The target was a flagellar basal-body/hook protein C-terminal domain-containing protein from Spartinivicinus, or possibly a single domain of it. Its binding site ran along helices that mix hydrophobic and charged side chains.

The target sequence: MQVNSAFGAGLAGIQRGMQGLQASAETIAEANARDSFSMNKITEAIVDLKVNKHTVEASAKVIKAADENMGTLIDTLA

The starting design, an 89-residue minibinder: MKKKKKKKKKKKRLKLLKKAKRAAEFALRNLQRYINNLIKSIHHHHHHHHKKEIVEILKEIAEFFEDLIKDLKELIKIIDDKIINIINA

The two are predicted to dock like this:
């Protein structure tokens, strides 16, 4: 039961992280397309990119850990 | 009874791993699309010396996305290896 929740949390984290990366990419593209430069807006988007990359990486680790726990439980059913 | 329970849990494990793989593959395709769009923007701006700072920022972001692509490819490989091991076990 908790292993299923950890898998779900990891998958949601990848999806949320990617949605955030998309939002930051669109912010940068919009600033670029308007032929304007806002260092504050670009800096905020870069910070958001770093946060969302961390979210994706952490979520991958959660998925790996959840799978390893499930594998161990299955192995003890021998 | 234990044999039946173990088989059911292995099927669930495979289903979850395949779901995780699909999520990582979708993320990978989106990042490749974001990089392609950034490359187009970099080419558009290389003719404007006043925008050199923007070009450097776009290059740094492209490198950031390429680094994340490498991480996702590694995750997909790890998941594939796990699936193969479960099937062959």
């Amino acid at each position: 039961m908790q292993v299923n929740s950890a898998f779900g949390a990891g998958l949601a984290g990848i999806q949320r992280g990617m949605q955030g990366l998309q939002a930051s990419a669109e912010t940068i593209a919009e600033a670029n397309a308007r032929d304007s430069f806002s260092m504050n807006k670009i800096t905020e988007a870069i910070v958001d990119l770093k946060v969302n990359k961390h979210t994706v990486e952490a979520s991958a680790k959660v998925i790996k850990a959840a799978d390893e726990n499930m594998g161990t439980l299955i192995d003890t059913l021998a | 009874m234990k044999k039946k329970k173990k088989k059911k849990k292995k099927k669930k494990r495979l289903k979850l791993l395949k779901k995780a793989k699909r999520a990582a593959e979708f993320a990978l395709r989106n990042l490749q699309r974001y990089i392609n769009n950034l490359i187009k923007s970099i080419h558009h701006h290389h003719h404007h010396h006043h925008k050199k700072e923007i070009v450097e920022i776009l290059k740094e972001i492209a490198e950031f996305f390429e680094d994340l692509i490498k991480d996702l490819k590694e995750l997909i490989k790890i998941i594939d290896d796990k699936i193969i091991n479960i099937i062959n076990a």

All structures and outcomes here were computed rather than measured, with each effect on binding inferred from a model of the complex.

The binder met the target with two helices. Each candidate was built on the reference, meaning the best design so far, and compared with it.

We began with N30P/L31F, in the binder's first helix, and the predicted effect was strongly negative. L31 had rested against the target's M18, which N30 only grazed. The candidate could not be placed reliably on the target. Proline disrupts helices and phenylalanine needs extra room, so either replacement could have been responsible.

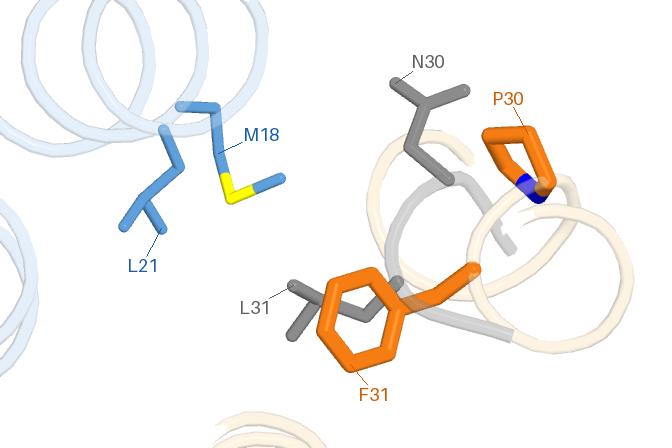
N30P/L31F laid onto the earlier design's pose near target M18 and L21, with old side chains gray, new ones orange and target residues blue. Throughout, dashed lines are the polar contacts of just the one model drawn; the discussion ignores those that don't recur across predictions.

K6G/L16F, in the same helix, also had a large negative predicted effect. K6 had lain against target I74 and L77, and L16 against target F7 and M70. No dependable complex emerged. Glycine removes a side chain and loosens a helix, while the new ring may have crowded its neighbors, but the two could not be separated.

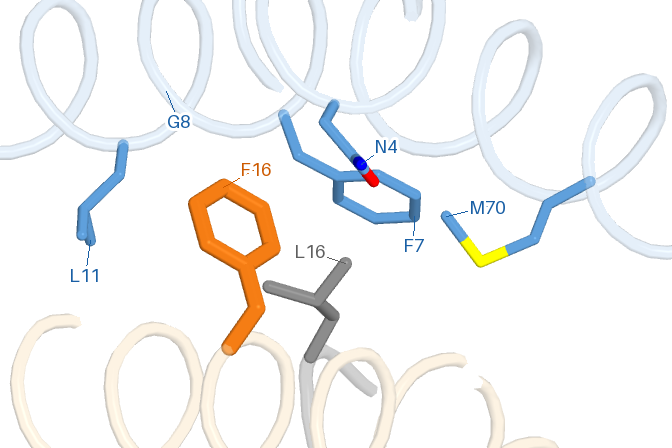
L16F beside target N4, F7, G8, L11 and M70.

For F64S, in the second helix, the prediction was sharply negative. The ring had covered target L49, K50 and K53, whereas serine hardly reached K53. Far away, the binder's K6 and K10 lost hold of target I74. Serine probably gave up the packing without offering anything in exchange.

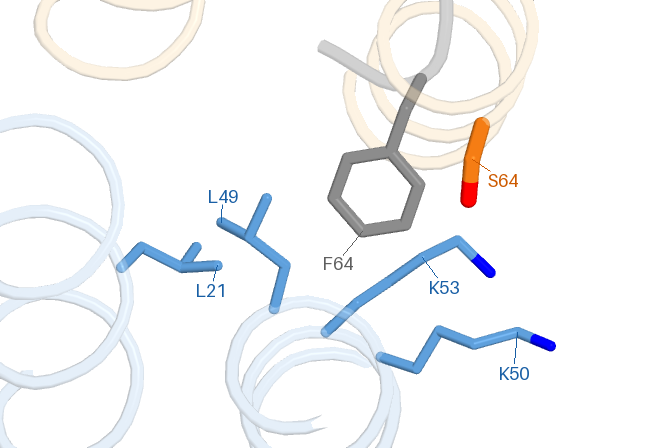
F64S with target L21, L49, K50 and K53.

Back in the first helix, K19L had a strongly negative predicted effect. Lysine had touched target L11, and with leucine the binder's placement became uncertain. Leucine looks like a natural partner for L11, and the contacts did not explain the result.

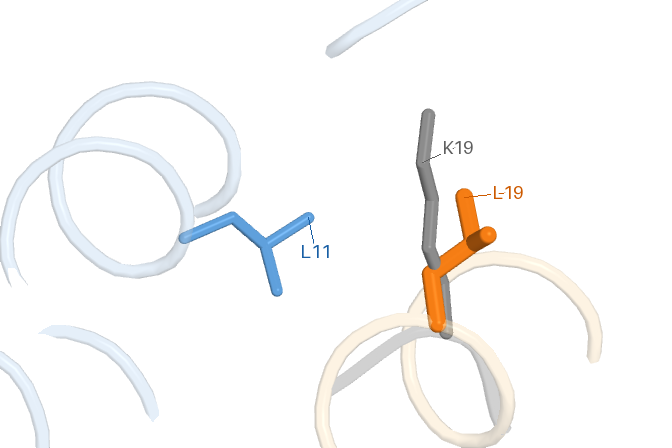
K19L next to target L11.

A27L was likewise heavily negative in the prediction. This first-helix alanine had sat against target M18, and the candidate gave no trustworthy arrangement. The likely reading is that the helices approached too closely here to admit a leucine.

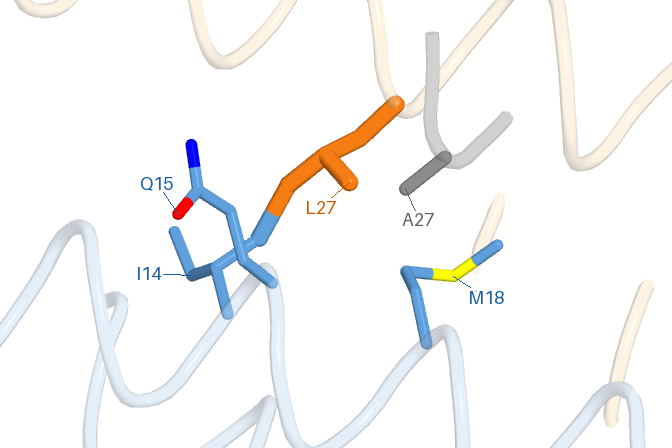
A27L facing target I14, Q15 and M18.

With A20T/F64L, one replacement in each helix, the predicted effect was neutral. A20 had contacted target F7 and I63, while threonine met target L11 and I14 and hydrogen-bonded to Q15. L64 kept target L49 and K50 but not K53. The binder shifted, gaining contacts around target F7 and losing some at I74 and L77, which perhaps balanced out. The starting design remained the reference.

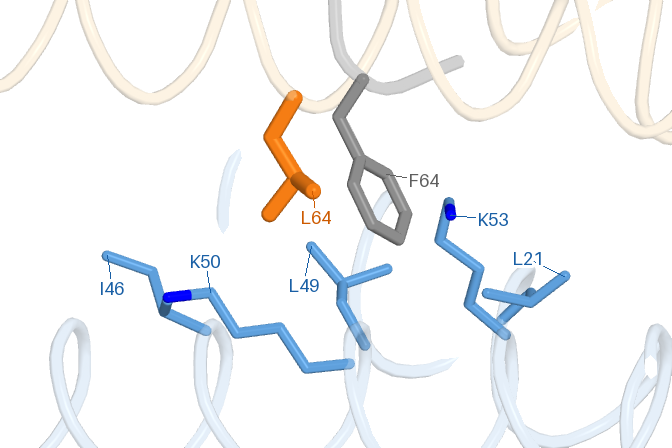
F64L among target L21, I46, L49, K50 and K53.

The predicted effect of F64M/L72F, both in the second helix, was negative. Methionine kept the ring's three target partners, and position 72 went from skimming target V56 to packing against V56 and I14. Elsewhere, binder A20 lost target I63 and binder L75 lost target K64. Added bulk may have displaced existing contacts, though neither replacement was tested alone.

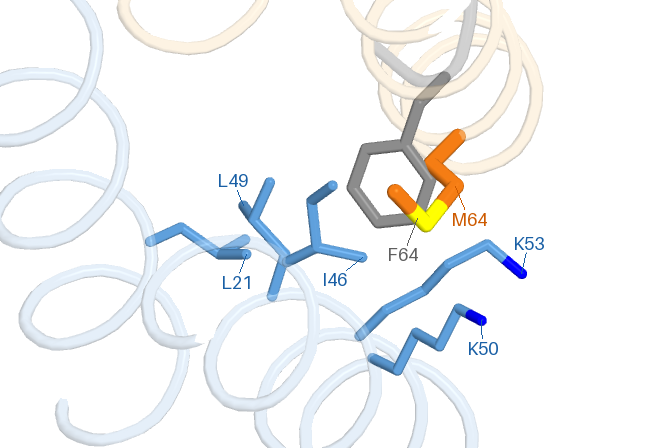
F64M near target L21, I46, L49, K50 and K53.

K10H/V55I came out strongly negative in the prediction. K10, in the first helix, had leaned on target I74, while V55, in the second, had no consistent partner. The modelled complex became unreliable. Histidine lacks lysine's long, flexible stem, but an effect of I55 on the binder's own fold was also possible.

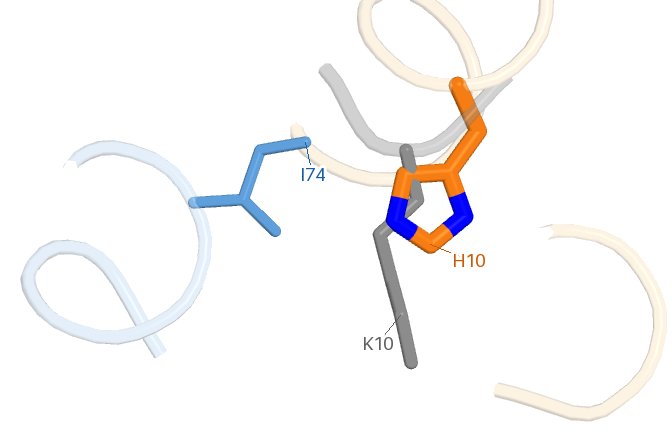
K10H beside target I74.

L16M made essentially no predicted difference and was not kept. Like leucine, methionine touched target F7, but it traded target M70 for N4. A flexible hydrophobic chain of similar size was apparently an even exchange.

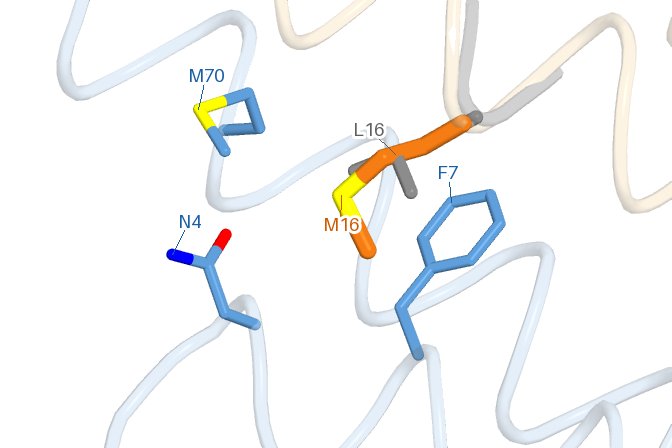
L16M with target N4, F7 and M70.

Y34M, further along the first helix, had a positive predicted effect. Tyrosine had contacted target Q22, and methionine reached both Q22 and A25, although binder I54 lost target F37. The slimmer side chain probably settled more easily against the target helix. This candidate became the reference.

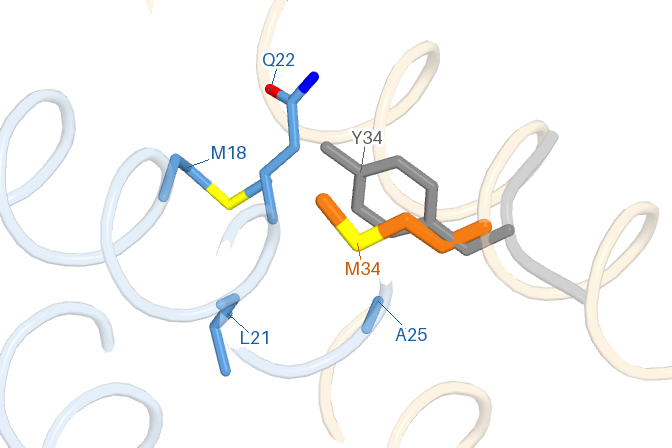
Y34M alongside target M18, L21, Q22 and A25.

For L16T/L31I, the predicted effect was strongly negative. Threonine kept target F7 but lost M70, and isoleucine still met target M18. Some contacts appeared elsewhere, but binder K6 and K10 let go of target I74. Losing M70 was probably not the whole explanation, since L16M had lost it too. Both new residues branch near the backbone, which suits helices less well than leucine does.

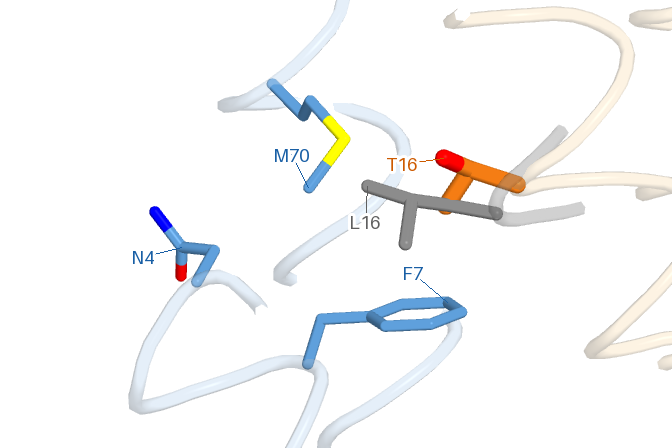
L16T near target N4, F7 and M70.

A23V moved the prediction in a positive direction. This first-helix alanine had only brushed target L11 and I14, whereas valine packed against both and against Q15. Its two extra methyl groups seemed to fill a hydrophobic gap, outweighing the lost contact between binder A20 and target I63. The new reference carried Y34M/A23V.

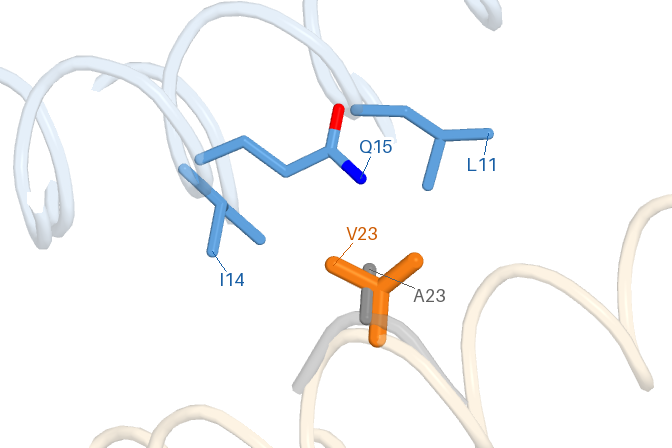
A23V against target L11, I14 and Q15.

In the second helix, L58Q had a neutral predicted effect. Leucine had made only glancing contact with target I28 and N32. Glutamine hydrogen-bonded to the backbone of I28, and binder S41 picked up target A29. Such polar bonds compete with water, which may be why they brought no advantage, and the replacement was dropped.

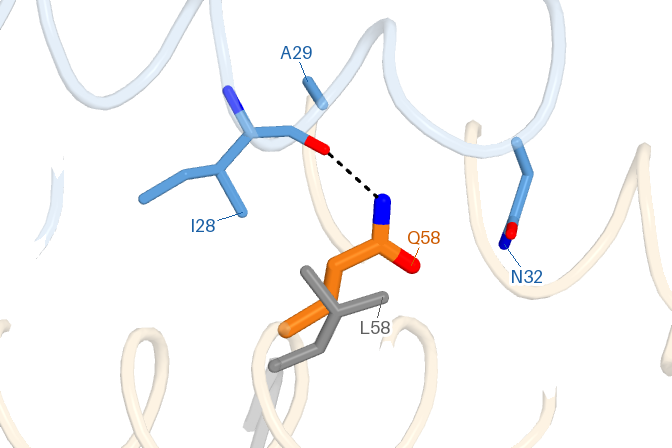
L58Q by target I28, A29 and N32.

K9L/N30Q, in the first helix, left the prediction about level. Position 9 kept target I74 and exchanged L77 for L73, while glutamine reached target M18 more fully than asparagine had. Binder R13 lost target G71. These looked like offsetting changes, and the reference stayed.

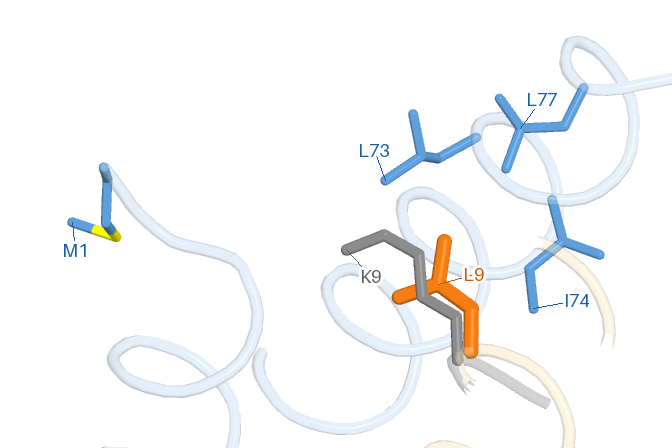
K9L with target M1, L73, I74 and L77.

The predicted effect of F64D/L75F, in the second helix, was positive. Aspartate gave up the ring's contact with target L49, stayed against K53 and formed a salt bridge with K50, as did binder E60. F75 kept leucine's target partners, A60 and K64, and added I63. Unlike serine, aspartate could answer the nearby lysines with an opposite charge, while the new ring offered more hydrophobic surface. Either or both may have produced the gain, and the pair joined the reference.

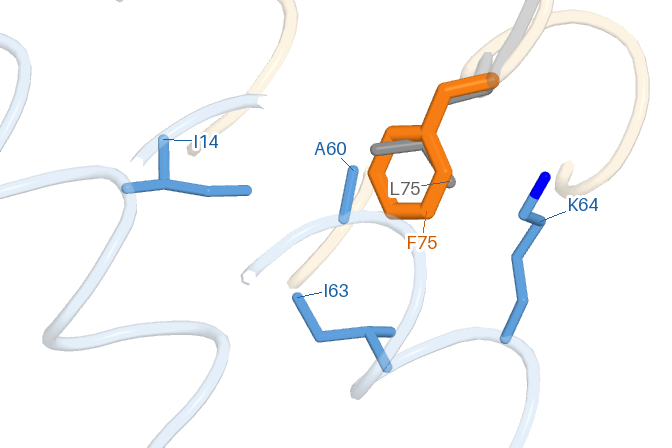
L75F among target I14, A60, I63 and K64.

R13V, in the first helix, had a large negative predicted effect. Arginine had formed a salt bridge with target D67 while lying across M70, G71 and I74. Valine kept only M70 and I74, and the bridge between binder K82 and target E68 also disappeared. This position appeared to need reach and positive charge, and valine supplied neither.

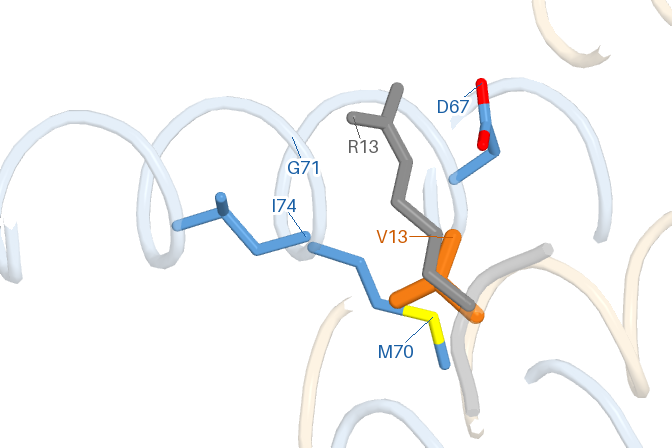
R13V near target D67, M70, G71 and I74.

The best design overall therefore carried A23V/Y34M/F64D/L75F. It was predicted to bind far better than the starting design, with a confidently modelled interface.

Its sequence: MKKKKKKKKKKKRLKLLKKAKRVAEFALRNLQRMINNLIKSIHHHHHHHHKKEIVEILKEIAEDFEDLIKDLKEFIKIIDDKIINIINA

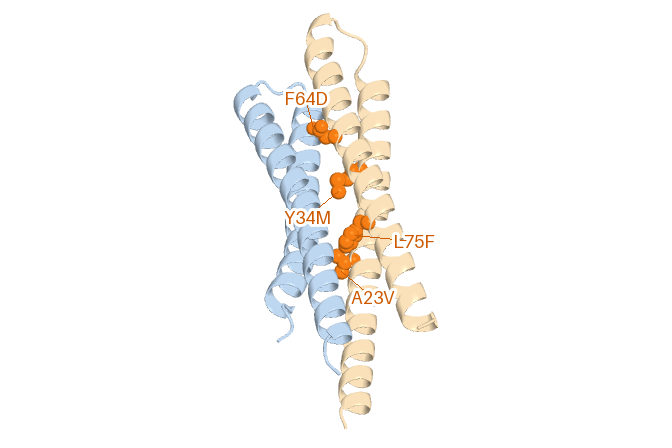
The whole final complex, with the target pale blue, the binder pale orange and side chains that differ from the start as orange spheres.

So what did this target want? Along the binder's first helix, the predictions favored hydrophobic side chains sized to the space: leucine or methionine at 16 against target F7, valine at 23 against target L11 and I14, alanine at 27 against target M18, and methionine at 34 against target Q22. They also favored long basic residues, with R13 reaching target D67 and K19 beside target L11. The best design retained K6 and K10 along target I74, and L31 on target M18.

Along the second helix, the predictions favored aspartate at 64, facing target K50, together with phenylalanine at 75, over target A60, I63 and K64. Binder I61, F65 and L68 supplied hydrophobic packing around target L49 and V56, and binder K82 paired with target D67 and E68.

The predictions argued against valine at 13, leucine at 19 or 27, and serine at 64. Proline, glycine and backbone-adjacent branching at 16 and 31 also called for caution in the first helix, though these were seen only in paired replacements. Throughout, fit and matching charge seemed to matter more than simply adding hydrophobic bulk.